Researcher: How does a nanobody grip a site made largely of beta strands, where exposed backbone and nonpolar side chains lie among charged ones? The target is a phage head closure protein from Oscillospiraceae.

Target sequence: MCDFDTPVKLIAVTVTGRDDIGNPIRKETVTAVWAQLKSITRAEFQAAGAIGLKPSMLVVVPEADYNSETLVELDDVRYTVYRTFLAGENRELYVIGKGGEADVSKGG

Starting nanobody: QVQLVESGGGSVQPGGSLRLSCVVSGYTVSDLLIGWFRQVPGKGLEWVSGINTYKGRTYYADSVKGRFTISQDNAKNTVYLQMNSLKPEDTAMYYCAALPLVSDSSSNPFYWGKGTQVTVSS

In silico complex, binder last:
Amino acid sequence: MCDFDTPVKLIAVTVTGRDDIGNPIRKETVTAVWAQLKSITRAEFQAAGAIGLKPSMLVVVPEADYNSETLVELDDVRYTVYRTFLAGENRELYVIGKGGEADVSKGG
Amino acid sequence: QVQLVESGGGSVQPGGSLRLSCVVSGYTVSDLLIGWFRQVPGKGLEWVSGINTYKGRTYYADSVKGRFTISQDNAKNTVYLQMNSLKPEDTAMYYCAALPLVSDSSSNPFYWGKGTQVTVSS
Repeated sequence: MCDFDTPVKLIAVTVTGRDDIGNPIRKETVTAVWAQLKSITRAEFQAAGAIGLKPSMLVVVPEADYNSETLVELDDVRYTVYRTFLAGENRELYVIGKGGEADVSKGG
Repeated sequence: QVQLVESGGGSVQPGGSLRLSCVVSGYTVSDLLIGWFRQVPGKGLEWVSGINTYKGRTYYADSVKGRFTISQDNAKNTVYLQMNSLKPEDTAMYYCAALPLVSDSSSNPFYWGKGTQVTVSS
């Protein structure tokens, strides 16, 4: 079993209001946690590819430390959580970095 | 500015015990994610133990589980590493390191102490 040896930042984004012209005002809440980093399995890489995603890695955090954050920052790089899985007492976070997302506006 | 100062290192025989202290200034210890790392000269850093000081959850490398205990004393703004049943392979420079636990910016740096030497030899 890998150790929880990697400090990562979990980032939640909430809308706290709107400005004078109706644009949302967003607040980030950053929570540091000890995490395990794991490689993506071949099966997960294939499954994500079927929906247009290229996963970067698996970030494992204790379930008690996870509050449905959608971003993870590691080494000053932000990743988007596209799927999670509860594995025993831990939550597995499947993340994609820049370039791992399908660009839905690219055809237009 | 967060400062971390380790102390409590020294020389002991195998099977002995030491308690390391990491005194925090410039920040409240309960608002930090804190861990202990160690380094043998010529080798890379090895993570030893971590604590989520807000939730009190503790983490240990497999090589130290059952022998080391990380804890905190908020009144003294200090994190401890109690090291029991010490082995020669525990000989290293020990560092504490910290990161703000919760913030509204991800730009906060990771802070390091200067280290305290632990030597285990017969």

Modeller: It has to satisfy the polar groups while covering the nonpolar ones. All structures and binding effects here are predicted from modelled interfaces, not measured. Numbering is sequential along each chain, without an antibody scheme.

At the start, binder L33, F37, W47 and Y59 surround target W34, while CDR3 runs along the strand holding target V30 and A32. Each variant is compared with the reference, the best design so far.

Researcher: Does I34V+G50F+P100F raise binding?

Modeller: It doesn't; predicted binding falls sharply. Binder I34 and G50 graze target W34, and P100 grazes target A32, but the variant has no reliable docked position. The new rings may crowd the site, though no mutation can be singled out.

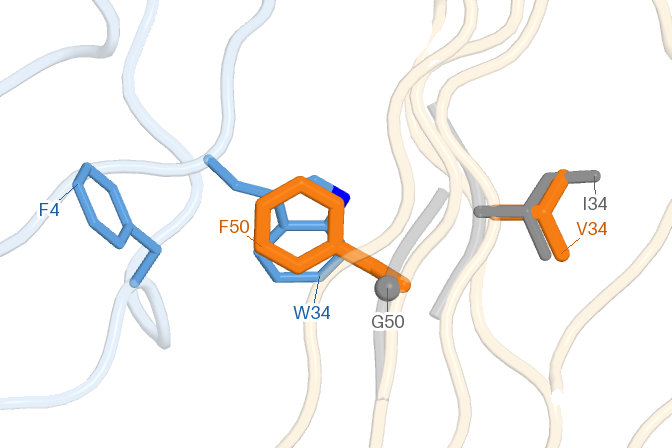
G50F and I34V on the earlier design's pose near target F4 and W34, with old side chains gray, new ones orange and target residues blue. In every panel, a dashed line is a polar contact in that particular model; the discussion ignores those that don't recur across predictions.

Researcher: Which binds more tightly, the L33N variant or the reference?

Modeller: The reference, by a wide predicted margin. L33 in CDR1 rests on target A32, V33 and W34, and with asparagine no dependable complex emerges. A polar amide is probably a poor cover for this nonpolar patch.

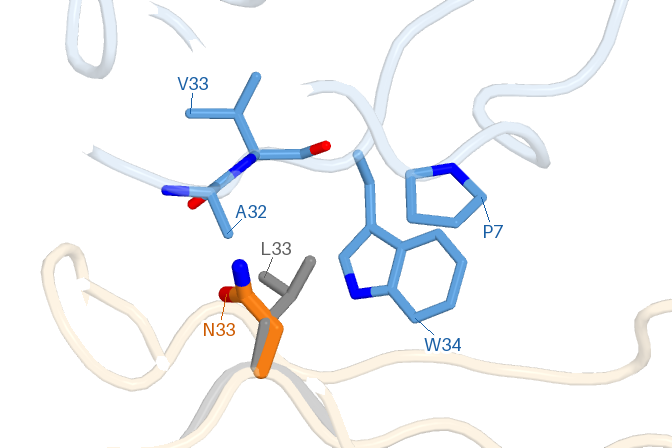
L33N on the earlier design's pose, with target A32, V33 and W34.

Researcher: What would you anticipate from S103D?

Modeller: A steep decline in predicted binding. S103 in CDR3 hydrogen-bonds to target V30, backbone to backbone. Aspartate could in principle do the same, yet the docking becomes uncertain, perhaps because its charge is costly to bury beside the valine.

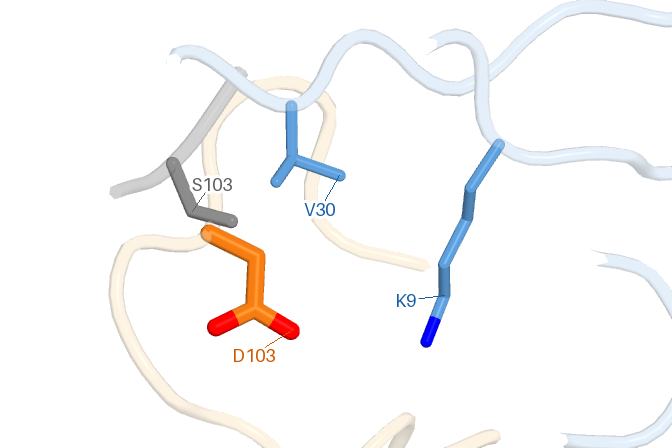
S103D on the earlier design's pose, with target K9 and V30.

Researcher: Does D104E+N108E strengthen binding?

Modeller: It does in the prediction, and becomes the reference. In CDR3, D104 only brushes target E28 and V30, whereas the longer E104 lies against target K27 and forms a salt bridge with it. Position 108 keeps its backbone hydrogen bond to target K9. The bridge is a plausible cause, but the mutations arrive together.

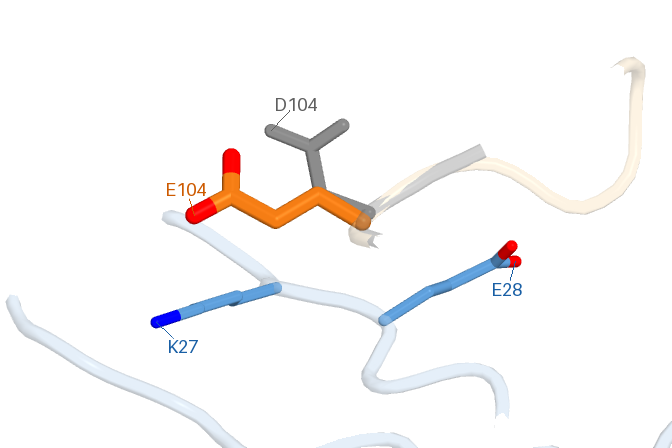
D104E with target K27 and E28.

Researcher: How does S106A compare with the reference?

Modeller: The reference is predicted to bind more tightly. Alanine keeps this CDR3 position's backbone bond to target K9 and its contact with V30, but loses the hydrogen bonds to target E73 and R78. The serine hydroxyl, which can both donate and accept, seems well suited to those opposite charges.

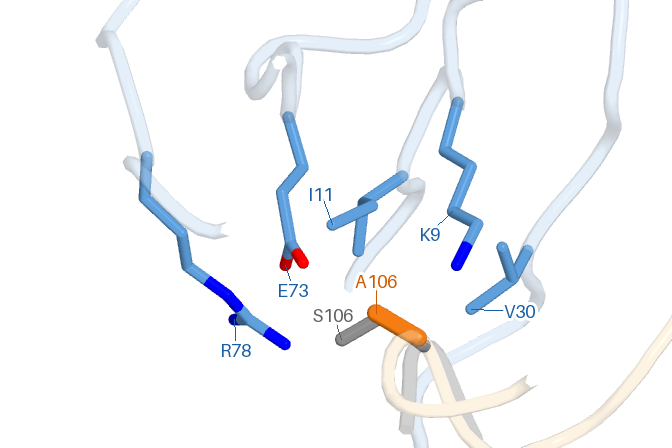
S106A with target K9, V30, E73 and R78.

Researcher: What would you expect of G35F?

Modeller: A large drop in modelled binding. G35 in CDR1 sits just within reach of target W34, and the variant finds no convincing pose. The tryptophan may need the space that glycine leaves open.

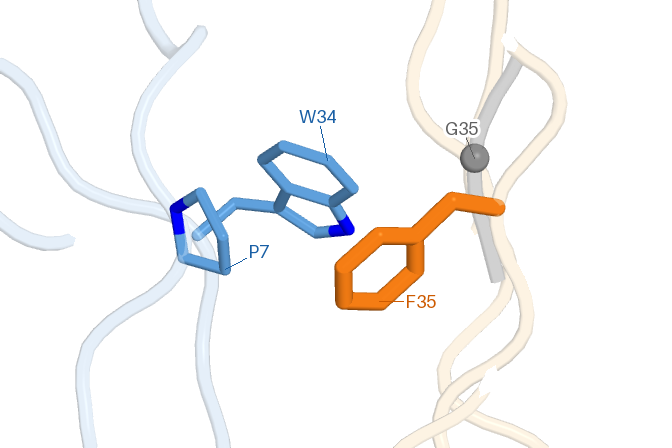
G35F with target P7 and W34.

Researcher: Is binding raised by R57Y+S103T+S106Y?

Modeller: No, it is predicted to be far weaker. In the reference, R57 touches target P62, S103 pairs with target V30, and S106 bonds to target K9, E73 and R78. The variant cannot be placed with confidence. Tyrosine may be too large for the serine's niche at 106, but the other mutations could also contribute.

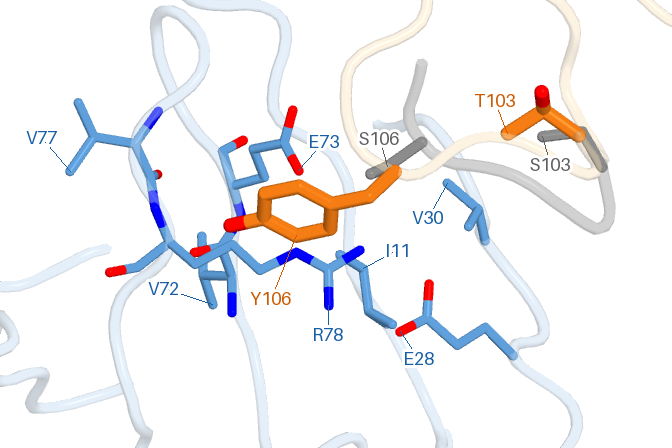
S106Y and S103T on the earlier design's pose, with target V30, E73 and R78.

Researcher: Between R57T and the reference, which holds the target better?

Modeller: The reference, according to the model. R57 in CDR2 leans on target P62, while threonine makes no lasting contact with the target. It is probably too short to span the gap.

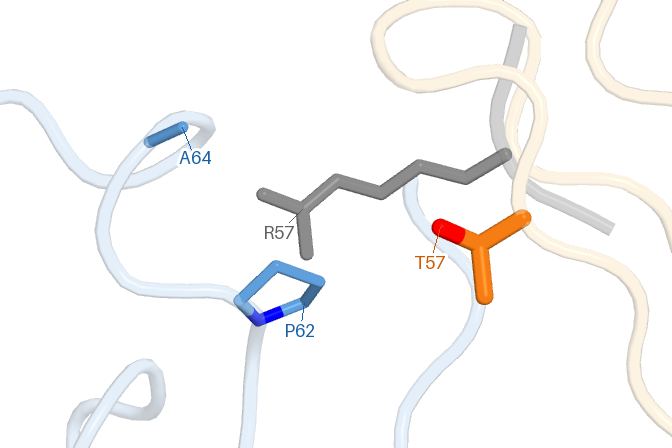
R57T with target P62 and A64.

Researcher: If you tried V102D, what would you anticipate?

Modeller: A decline in predicted binding. V102 in CDR3 skims target T29, V30 and T31, and aspartate gains a hydrogen bond to T31. That bond may not repay the cost of taking a carboxylate partly out of water, or of losing valine's preference for a strand shape.

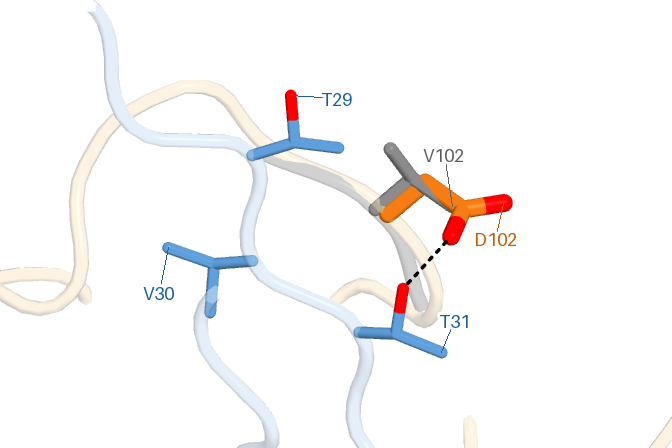
V102D with target T29, V30 and T31.

Researcher: Does K55Y+Y59V+L99D improve binding?

Modeller: It doesn't; the prediction is much poorer, with no trustworthy pose. K55 only just reaches target A64 and D65, but Y59 covers target F4 and W34, and L99 lies on target K9 and A32. Shrinking the ring and charging the leucine could each spoil nonpolar packing.

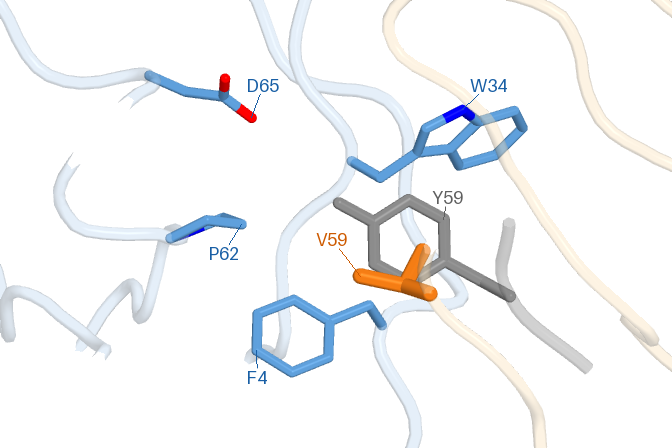
Y59V with target F4, W34, P62 and D65.

Researcher: Set L33I+G50R+S106M against the reference. Which binds more tightly?

Modeller: The reference is predicted to, by far, and the variant's placement is uncertain. It reshapes the leucine on target A32, V33 and W34, adds a large charged residue near W34, and removes the hydroxyl serving target E73 and R78. Their effects cannot be separated.

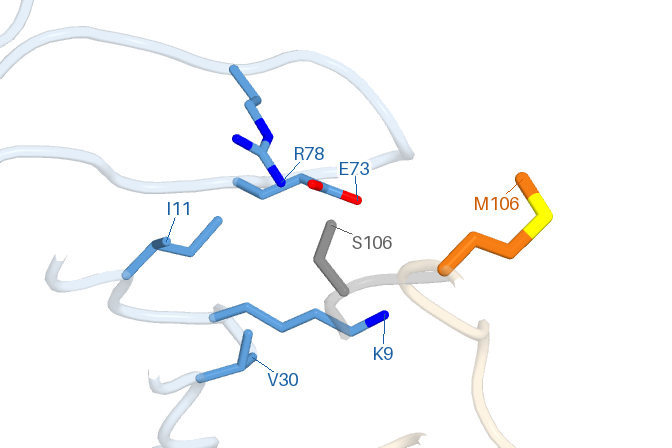
S106M on the earlier design's pose, with target K9, V30, E73 and R78.

Researcher: What outcome do you expect for E108I?

Modeller: Essentially no change in computed binding, so E108 stays. Isoleucine makes the same backbone hydrogen bond to target K9 as glutamate and asparagine. The charge here seems dispensable, which indirectly points to E104 for the earlier gain.

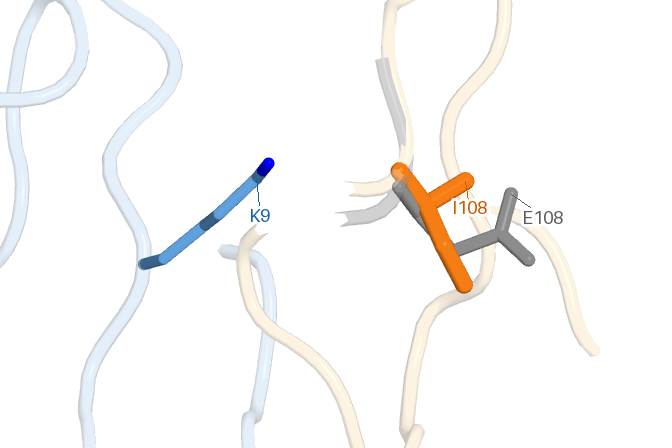
E108I with target K9.

Researcher: Does S103M raise binding?

Modeller: It doesn't; predicted binding is flat, and serine stays. Methionine keeps the backbone pairing with target V30 and adds packing against target K9, V30 and A32, but binder E104 stops packing against target K27. Gain and loss may cancel. Size alone, then, is unlikely to explain the aspartate result.

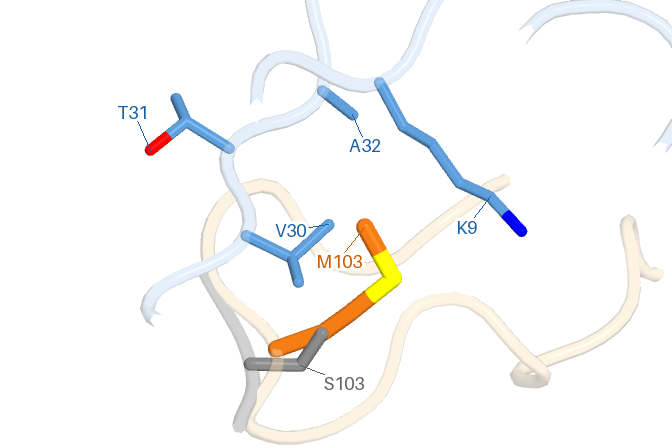
S103M with target K9, V30 and A32.

Researcher: Which binds better, F110M or the reference?

Modeller: The F110M variant, as modelled, so it becomes the reference. Both side chains at this CDR3 position sit against target P7, so the contacts don't explain the gain. Flexible methionine may simply fit the proline ring more closely.

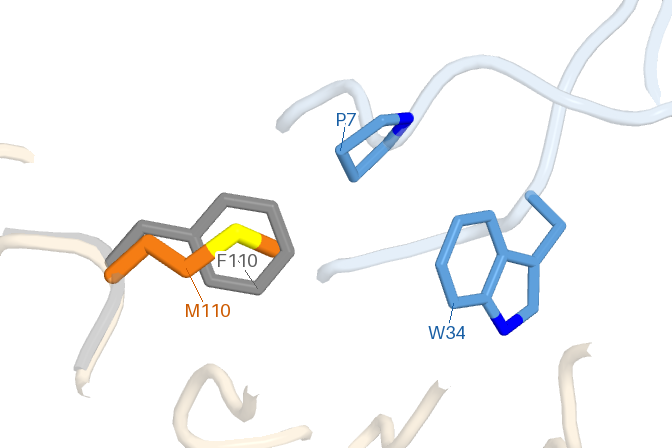
F110M with target P7 and W34.

Researcher: What would you anticipate from I51Y+Y54L+L101I?

Modeller: A predicted improvement, and the whole set is carried forward. In CDR2, position 51 gives up a backbone hydrogen bond to target W34 and now only brushes it, while binder I34 gains such a bond. Position 54 has no persistent contact either way. I101 keeps the backbone pairing with target A32, and its branched side chain may favor that strand shape, but no mutation can take individual credit.

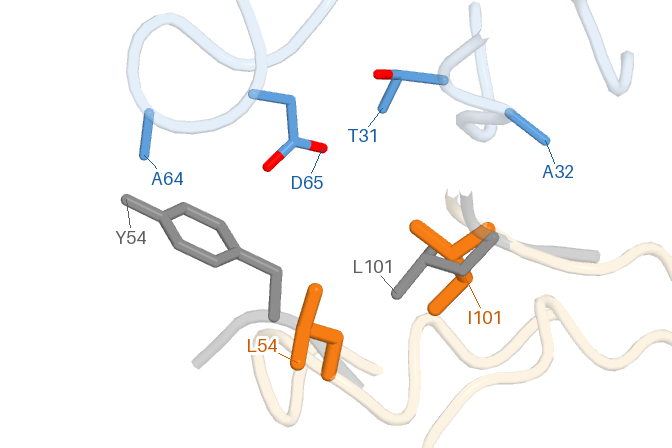
L101I and Y54L with target T31, A32, A64 and D65.

Researcher: Does I34H+Y59M tighten binding?

Modeller: No, modelled binding is much weaker. Binder H34 retains the backbone bond to target W34, and M59 still touches target F4 and W34, so the contacts leave the loss unexplained. Histidine may disturb the nanobody's core, or methionine may poorly replace an aromatic face.

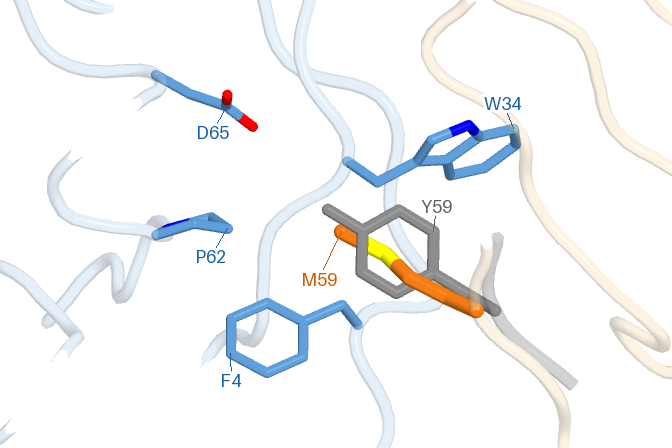
Y59M with target F4, W34, P62 and D65.

Researcher: How does K55L+S103W fare against the reference?

Modeller: The reference has far stronger predicted binding. There, K55 hydrogen-bonds to the backbone of target A64 and S103 pairs with target V30, whereas the variant has no credible pose. Leucine lacks lysine's amine, and rigid tryptophan may not fit where methionine does. Either could be responsible.

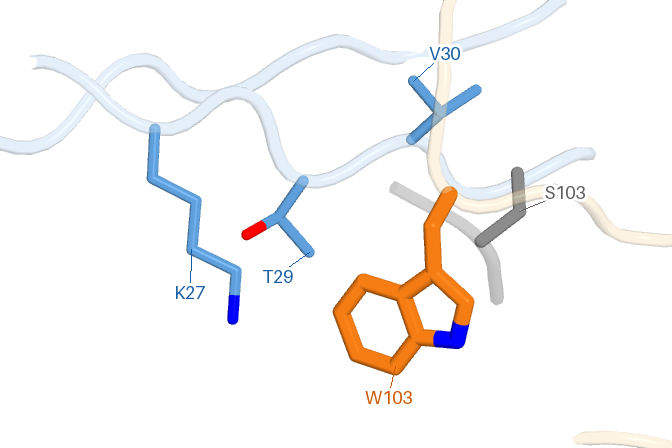
S103W with target K27, T29 and V30.

Researcher: And what would you expect from Y51F?

Modeller: About the same predicted binding, so Y51 stays. Either ring makes only glancing contact with target W34, and the hydroxyl appears to add little.

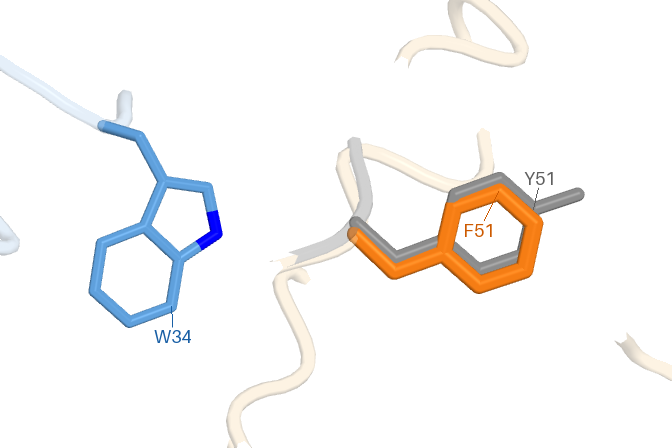
Y51F with target W34.

Researcher: Which design comes out best overall?

Modeller: The one carrying I51Y+Y54L+L101I+D104E+N108E+F110M. It has a confidently modelled interface and is predicted to bind far better than the start.

Final nanobody: QVQLVESGGGSVQPGGSLRLSCVVSGYTVSDLLIGWFRQVPGKGLEWVSGYNTLKGRTYYADSVKGRFTISQDNAKNTVYLQMNSLKPEDTAMYYCAALPIVSESSSEPMYWGKGTQVTVSS

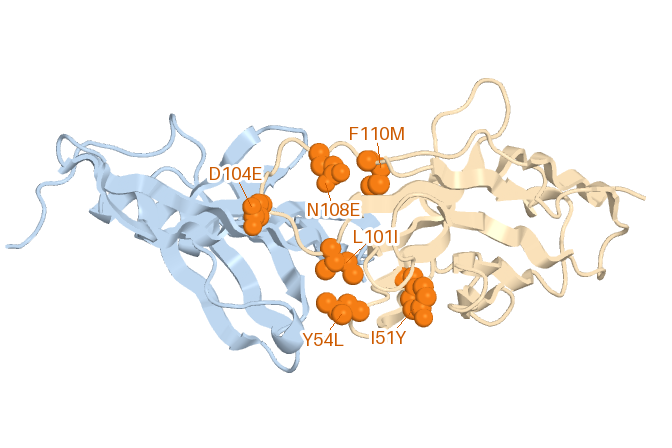
The whole final complex, with the target pale blue, the binder pale orange and side chains that differ from the start as orange spheres.

Researcher: What does this target want from a binder?

Modeller: The predictions favor a nonpolar, largely aromatic cradle for target W34, formed by binder L33, F37, W47 and Y59, with glycine left at 35. L99 covers target K9 and A32, and methionine is preferred to phenylalanine against target P7.

They also favor CDR3 backbone bonds from binder 101, 103, 106 and 108 to target A32, V30 and K9. Position 108 tolerates quite different side chains, while 106 does better with a small hydroxyl for target E73 and R78. Around the edge, binder E104 pairs with target K27, K55 bonds to the backbone of target A64, and the long R57 reaches target P62 and, in the final design, forms a salt bridge with target D65.

The changes to avoid, on these predictions, are a polar amide at binder 33, a bulky ring at 35, a short side chain at 57, loss of the hydroxyl at 106, and aspartate at 102 or 103, even where it offers a new hydrogen bond.